Interviewer: This site on an MmcQ/YjbR family DNA-binding protein from Alphaproteobacteria mixes aromatic rings with positively charged side chains, largely on loops. How does a small binder cover the rings while satisfying the charges?

The target is: MAGAVLMATRIPAPRGDIQRFRLRGSRGGRTVRAMTRALVTEICTALPGVEHSDPWGGGHDAWKVAGKMFAVVGTAADGVSVKTTSIEDAAFLIELGRAERAPYFHRSWVRVPWGVTDRAELEDRISTSYRLVRGGLTRRVQTGLPPLPDPSAGA

The starting 77-residue minibinder is: SKKEEFYRLIDEFQELMDENSPDDDELERLYNEIEDAFDALDQADENYDEYPIALYDAFKRLDKEYPEVYRRIEESQ

Backbone model:
């Protein structure tokens, strides 16, 4: 495992209440991450034609439609990476504090961190990414997928 | 083709990281060019899955082997 990637230079700052809060704030963090990872699983498996893989073999969840990733939970398990409409939309979400840069993805992707997002926002971010990725498939491939649910049928 | 350009840049980037003392500015330039080339790729391409994996592996290698360059890039974006 790449433990050295955990920023071996993490030194507590003298006035670092924020760092201390983050360390203390992760006291039940394993349970919270499991619940949030489970919630992402619940949301993704409810979408039509969704598949799961671990393309890097390290415990990632790569959620895919027609073989194309739309949501990824990385090994750090502190958020879910999803595609946005554009580099500009991704930058906007990051500027607003609603998301972070998705590590090692194109900058049009963002990571939605646990703890800042409620279920409705998480569903919206994942669903948006799914529709973007599905919409980018050829018409032939899209026709072979289970149909998208009618938006009015869910209301 | 756009696929060929993307992989050419990935290969050039990997080769630069193989050098003994790669130029930090060249690493950053290639990183940005790879992102631009990725953005130009056709999302309907049957091999689209391979592109984000290649990009992920290259950028993760940069972080692992040249973390100060990676941090500089993140801070500039």
């Amino acid at each position: 495992m790449a433990g050295a990637v955990l920023m071996a230079t993490r030194i507590p700052a003298p006035r670092g209440d924020i760092q201390r809060f983050r360390l203390r704030g992760s006291r039940g963090g394993r349970t919270v991450r499991a619940m949030t990872r489970a919630l992402v699983t619940e949301i993704c498996t409810a979408l039509p034609g969704v598949e799961h893989s671990d393309p890097w073999g390290g415990g990632h969840d790569a959620w895919k439609v027609a073989g194309k990733m739309f949501a990824v939970v990385g090994t750090a398990a502190d958020g879910v990476s999803v595609k946005t409409t554009s580099i500009e939309d991704a930058a906007f979400l990051i500027e607003l504090g609603r998301a972070e840069r998705a590590p090692y993805f194109h900058r049009s992707w963002v990571r939605v961190p646990w703890g800042v997002t409620d279920r409705a926002e998480l569903e919206d971010r994942i669903s948006t990414s799914y529709r973007l990725v599905r919409g980018g498939l050829t018409r032939r491939v899209q026709t072979g997928l289970p149909p998208l649910p009618d938006p009015s049928a869910g209301a | 083709s756009k696929k060929e350009e993307f992989y050419r840049l990935i290969d050039e980037f990997q080769e630069l990281m193989d050098e003994n003392s790669p130029d930090d500015d060249e690493l950053e330039r290639l990183y940005n060019e790879i992102e631009d080339a990725f953005d130009a790729l056709d999302q309907a391409d049957e091999n689209y899955d391979e592109y984000p994996i290649a990009l992920y592996d290259a950028f993760k290698r940069l972080d692992k082997e040249y973390p100060e360059v990676y941090r500089r890039i993140e801070e500039s974006q």

Designer: It starts with helix 3 against the target's W56, Y104 and F105, and helix 2 beside R101, H106 and R107. All structures and binding effects here are computed predictions, not laboratory measurements.

Interviewer: The first trial combines Y56V and Y70I. The binder's Y56 rests against the target's W56, Y104 and F105 and hydrogen-bonds to H60, while Y70, in helix 4, meets Y104. What happens?

Designer: The pair is predicted to be severely damaging. The binder sits differently, with V56 grazing the target's T9 and I70 finding no lasting partner. Smaller aliphatic groups probably cannot cover the aromatic patch.

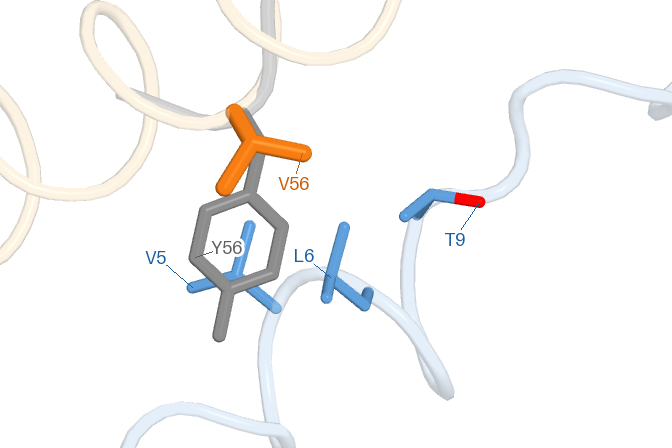
Y56V, old binder overlaid on the new pose, with the old side chain gray, the new orange, and target V5, L6 and T9 blue. These views use one predicted model apiece and draw its polar contacts as dashes; the discussion ignores those that don't recur across predictions.

Interviewer: What about D45T, in the loop after helix 2, where the backbone hydrogen-bonds to the target's K68?

Designer: It is predicted to be tolerated, with little change, and is not kept. T45 only brushes the target's G136, and the binder's A44 loses its backbone bond there. A new salt bridge from the binder's D42 to K83 may compensate.

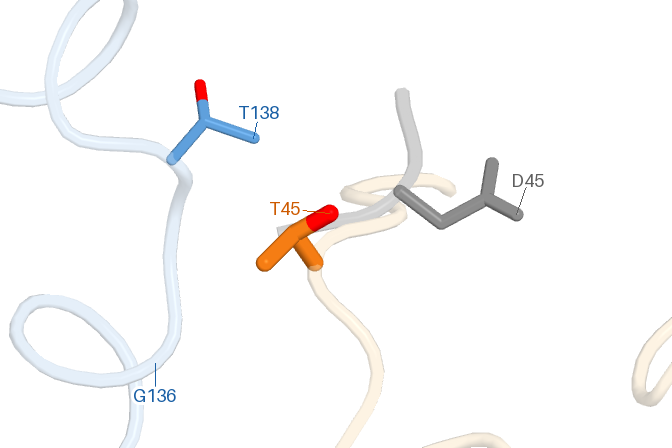
D45T near target G136 and T138, with the old binder overlaid on the new pose.

Interviewer: And D39N, where helix 2 lies against the target's H106?

Designer: Predicted binding is essentially unchanged, so the starting design stays. Asparagine makes the same contact, suggesting that the charge is dispensable.

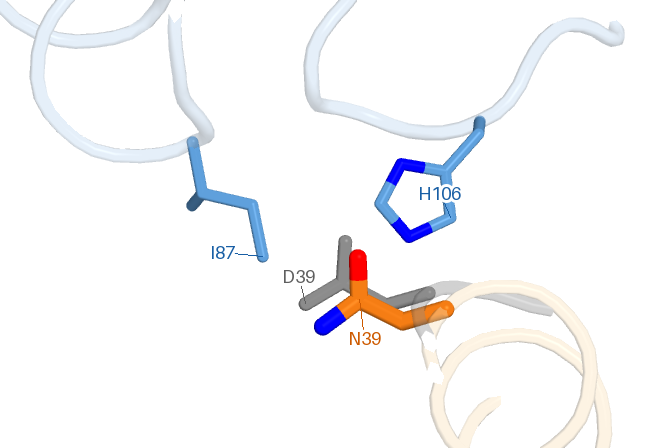
D39N with target I87 and H106.

Interviewer: Next come L55K and Y56H in helix 3. The leucine touches the target's F105, and the tyrosine spans the aromatic patch.

Designer: This variant is predicted to bind much more weakly. K55 skims the target's Y104 and H106, while the histidine retains W56 and Y104 but misses F105 and H60. The binder's Y31 and E35 also lose hydrogen bonds. A charge and a smaller polar ring probably suit this greasy surface poorly.

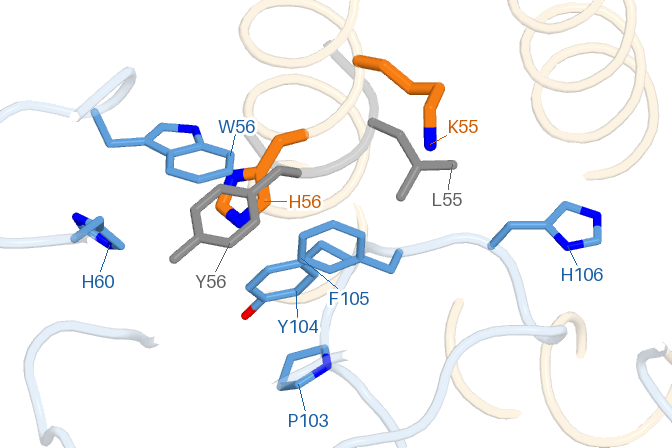
Y56H and L55K with target W56, H60, P103, Y104, F105 and H106.

Interviewer: E74Q changes a helix 4 residue with no regular target contact. Does it matter?

Designer: It is predicted to be advantageous, and gives the new working design. Q74 lies against the target's R101 and hydrogen-bonds to it. Glutamate might seem the natural partner for arginine, but a neutral amide may settle more easily on this already acidic binder.

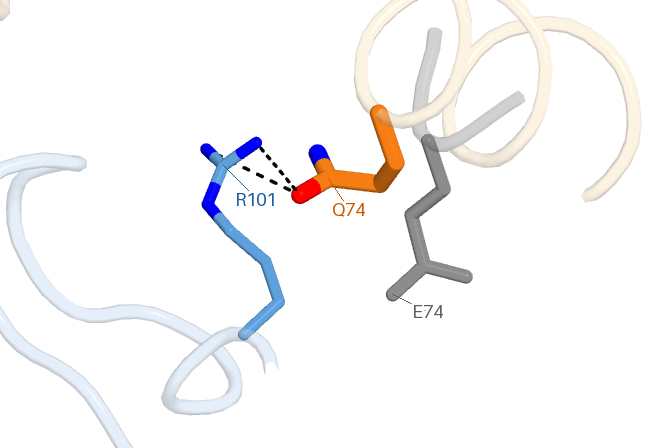
E74Q with target R101.

Interviewer: How about I53F with D57E? In helix 3, I53 contacts the target's P55 and W56, and D57 hydrogen-bonds to that tryptophan.

Designer: Much weaker binding is predicted. Both replacements keep their partners, but the binder shifts and its Y56 loses the bond to the target's H60. The extra bulk may push the helix out of position.

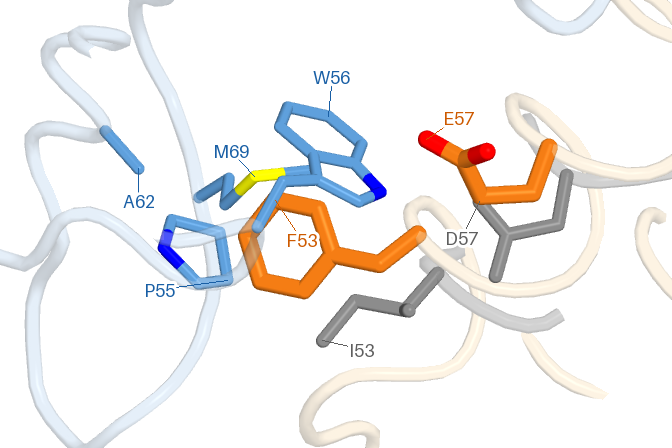
I53F and D57E with target P55, W56, A62 and M69.

Interviewer: F59M replaces a helix 3 ring that leans on the target's Y104. What follows?

Designer: The mutation is predicted to be damaging. M59 reaches both Y104 and F105, and the binder's D36 gains a salt bridge to R107, but its L55 leaves F105. A rigid ring probably supports this cluster better than a flexible chain.

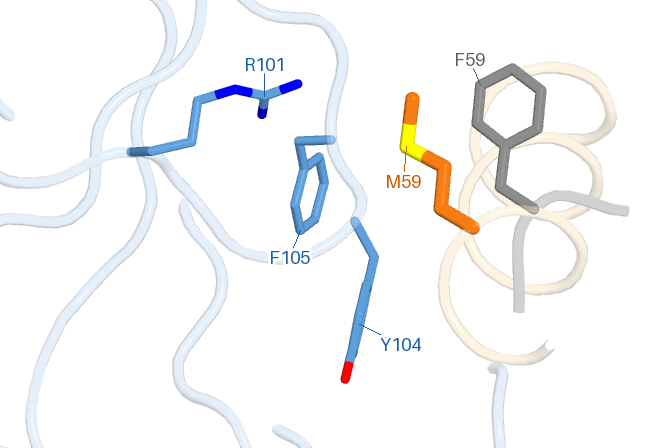
F59M with target R101, Y104 and F105.

Interviewer: Now N32M and Y56P. N32, in helix 2, has no stable partner on the target, while Y56 covers the aromatic patch.

Designer: Together they are predicted to be highly damaging. The binder takes another pose, M32 remains unengaged, and P56 touches only the target's Y104. Proline removes the aromatic ring and may also distort helix 3.

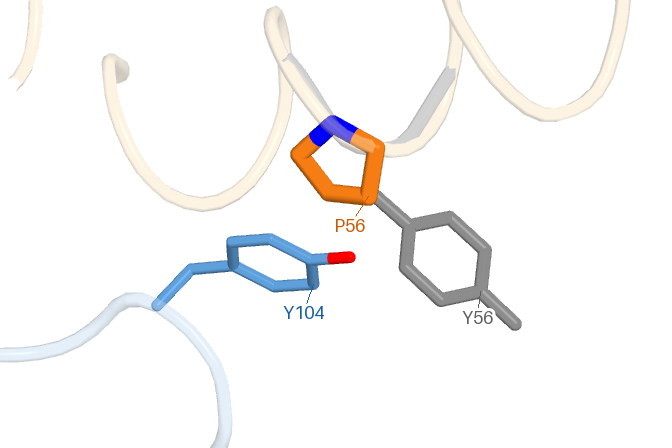
Y56P near target Y104, with the old binder overlaid on the new pose.

Interviewer: What of Y56S with Q74D, changing that same tyrosine and the glutamine bonded to the target's R101?

Designer: The design is predicted to bind far more weakly. Serine retains only the target's W56, aspartate hardly reaches R101, and the binder's Q77 loses its bond to that arginine. Both replacements look too short, though their effects cannot be separated.

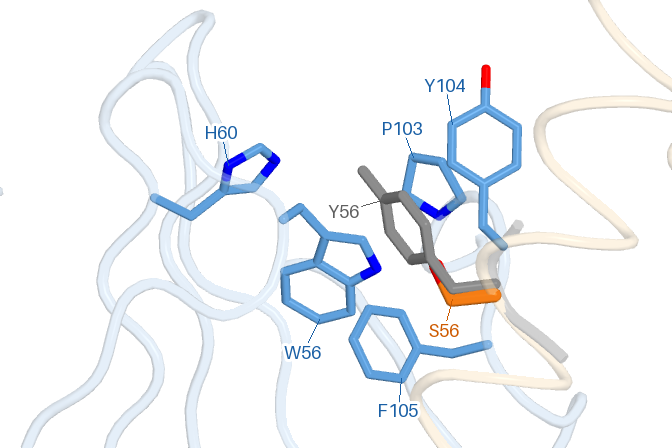
Y56S with target W56, H60, P103, Y104 and F105.

Interviewer: I53L and L55V exchange branched hydrophobic residues. I53 sits on the target's P55 and W56, and L55 on F105.

Designer: The predicted damage is large. L53 keeps its partners and adds the target's M69, but V55 loses F105 and just grazes Y104. Valine's shorter reach and poorer fit in helices could be responsible, although neither mutation appears alone.

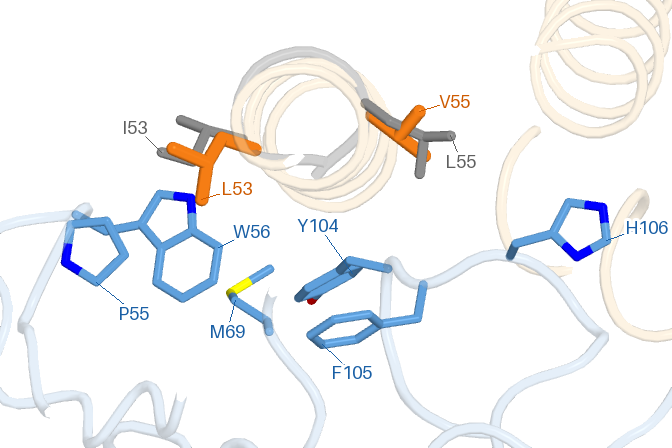
I53L and L55V with target P55, W56, M69, Y104, F105 and H106.

Interviewer: And F59W with D63L? Both helix 3 residues touch the target's Y104, and D63 hydrogen-bonds to it.

Designer: Binding is predicted to be far weaker. Both still touch Y104, but leucine cannot make the hydrogen bond. The binder shifts, regaining the D36 salt bridge to the target's R107 while its Y48, L55 and D57 lose contacts. Crowding by the larger ring may contribute.

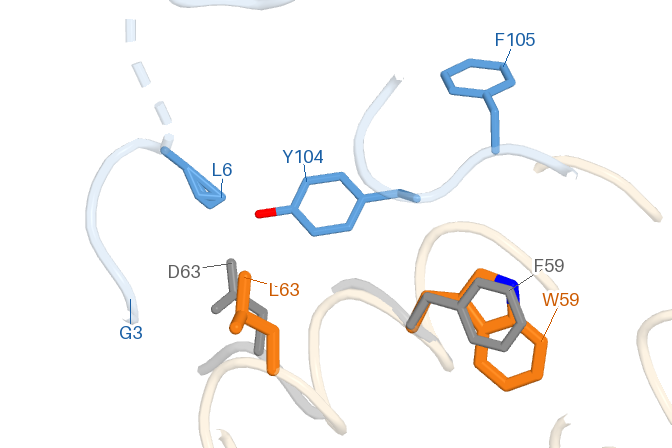
F59W and D63L with target G3, L6, Y104 and F105.

Interviewer: The next trial pairs F38D with Q74P. F38, in helix 2, rests on the target's H106, and Q74 bonds to R101.

Designer: That combination is predicted to be damaging. D38 still meets H106, but P74 loses contact, the pose shifts, and the binder's E35 and Q77 lose hydrogen bonds. New salt bridges from its D39 and D42 apparently cannot replace the ring and the amide.

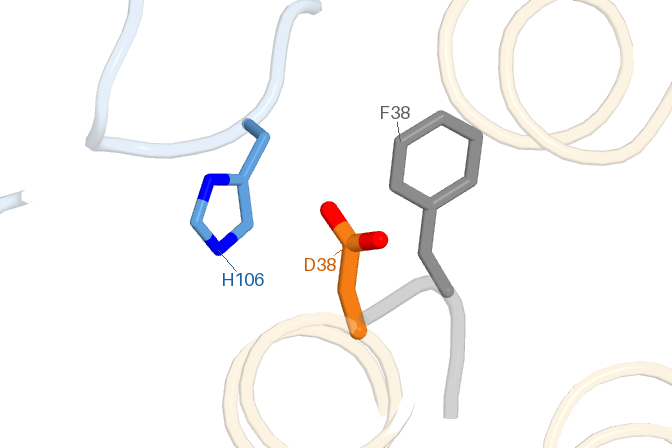
F38D with target H106.

Interviewer: What does E35S do? This helix 2 glutamate touches the target's H106 and R107, with a salt bridge to R107 and a hydrogen bond to its backbone.

Designer: It is predicted to bind more weakly. S35 has only a backbone hydrogen bond to H106, and contacts rearrange in the binder's loop. Serine likely lacks the length and charge to hold R107.

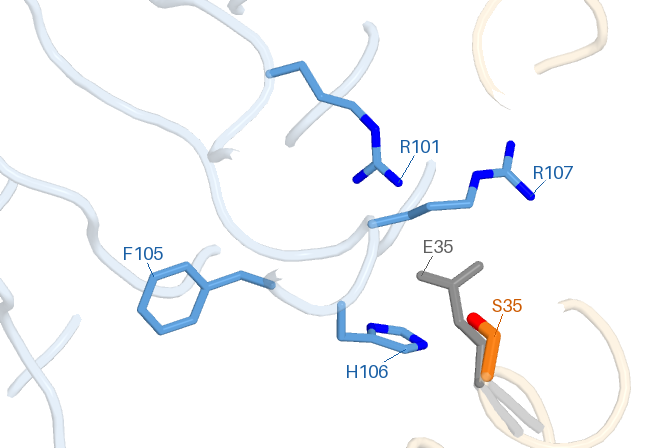
E35S with target R101, F105, H106 and R107.

Interviewer: Consider D39E with D49S. In the working design, D39 hydrogen-bonds to the target's H106, and the loop residue D49 forms a salt bridge with K64.

Designer: Tighter binding is predicted, and both mutations are carried forward. E39 only skims the target's I87 and H106, while S49 settles against G67. The binder's D42 gains a salt bridge to K83 and its L55 reaches H106, though its Y56 loses the bond to H60. Small serine may let the loop fit better, but the contacts give no clear explanation.

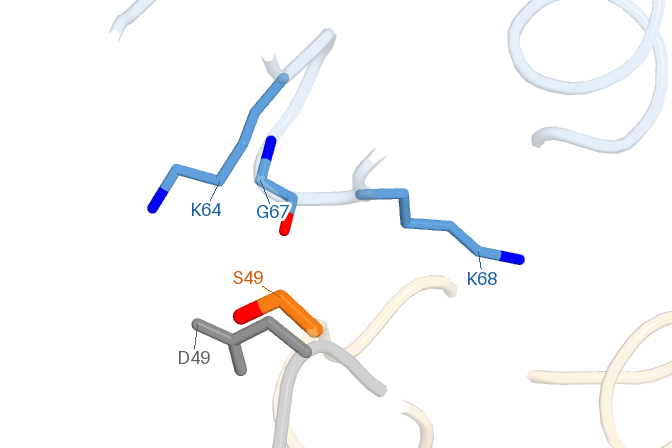
D49S with target K64, G67 and K68.

Interviewer: In the same loop come E46D and Y48E. E46 has no consistent contact, and Y48 brushes the target's K68.

Designer: The pair is predicted to be advantageous and joins the working design. The D46 backbone hydrogen-bonds to the target's K68 and G136, while E48 remains marginal. The binder's N47 now meets T138, and its S49 meets K68. The benefit may come from loop shape, with neither mutation individually credited.

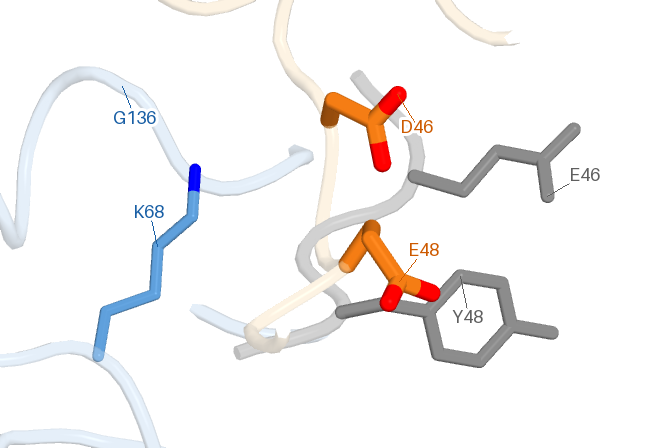
E46D and Y48E with target K68 and G136.

Interviewer: What about Y56M with K60Y? The binder's Y56 contacts the target's W56, Y104 and F105, and its K60, also in helix 3, touches Y104.

Designer: This variant is predicted to bind more weakly. Methionine keeps the tyrosine's partners, and Y60 adds the target's R10, but the binder's L55 loses H106 and its Q77 loses R101. Touching the same residues may not reproduce the fit of a flat ring.

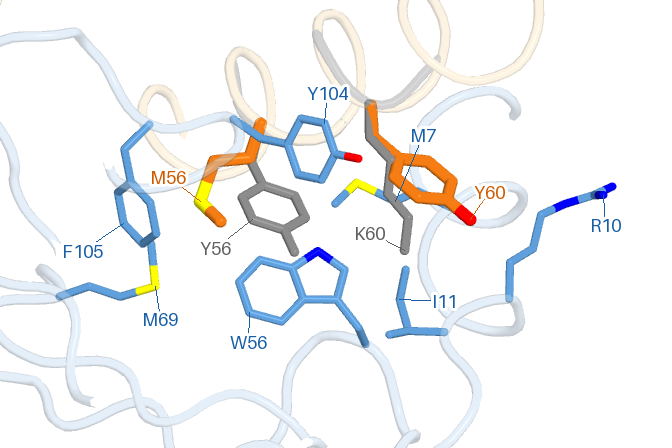
Y56M and K60Y, old binder overlaid on the new pose, with target M7, R10, I11, W56, M69, Y104 and F105.

Interviewer: And Y56M, on that aromatic patch, with D46L, where the backbone bonds to the target's K68 and G136?

Designer: These are predicted to be strongly damaging. M56 again keeps the aromatic contacts, but L46 disengages and the binder's N47 loses its hold on T138. The larger loss suggests that leucine disturbs the loop, although the previous trial also included K60Y.

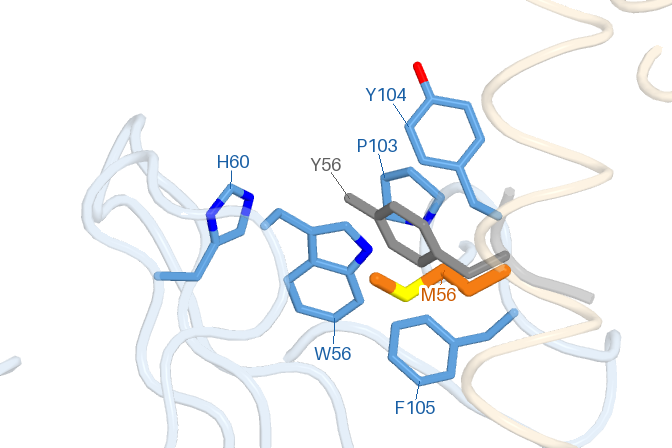
Y56M with target W56, H60, P103, Y104 and F105.

Interviewer: Which design comes out best overall?

Designer: The one carrying D39E, E46D, Y48E, D49S and E74Q. It is predicted to bind far more tightly than the start, with a confidently modelled interface.

Its sequence is: SKKEEFYRLIDEFQELMDENSPDDDELERLYNEIEDAFEALDQADDNESEYPIALYDAFKRLDKEYPEVYRRIQESQ

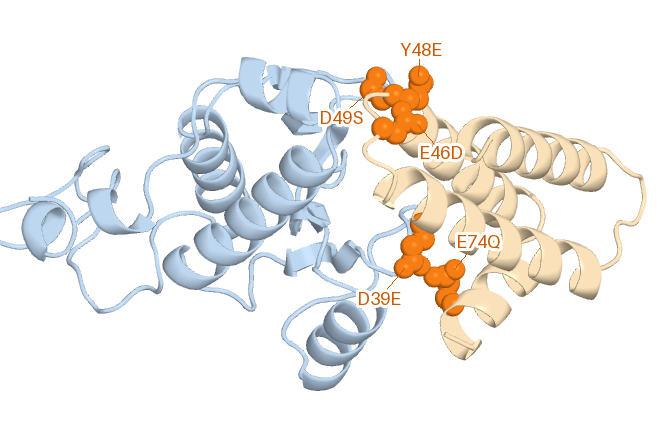
The final complex, with the target pale blue, the binder pale orange and the mutated side chains as orange spheres.

Interviewer: What does this target want from a binder?

Designer: The predictions favor a closely fitted helix 3 over the target's W56, Y104 and F105. That means aromatic rings at binder positions 56 and 59, the branched I53 and L55, and D57 and D63 as hydrogen-bond acceptors. Every replacement of the binder's Y56 fares worse, though always alongside another mutation.

Around the target's R101, H106 and R107, they favor a long acidic side chain at binder position 35, a ring at 38 and a neutral amide at 74. Position 39 accepts several polar residues. In the binder's loop, they favor D46, N47 and S49 lying along the target's G67, K68, G136 and T138, with E48 alongside.

The things to avoid are shrinking or enlarging the residues of the hydrophobic cluster, putting charge into it, placing proline in the contacting helices, and putting leucine at 46. Extra salt bridges alone are an unreliable guide, since they also appear in designs predicted to bind more weakly.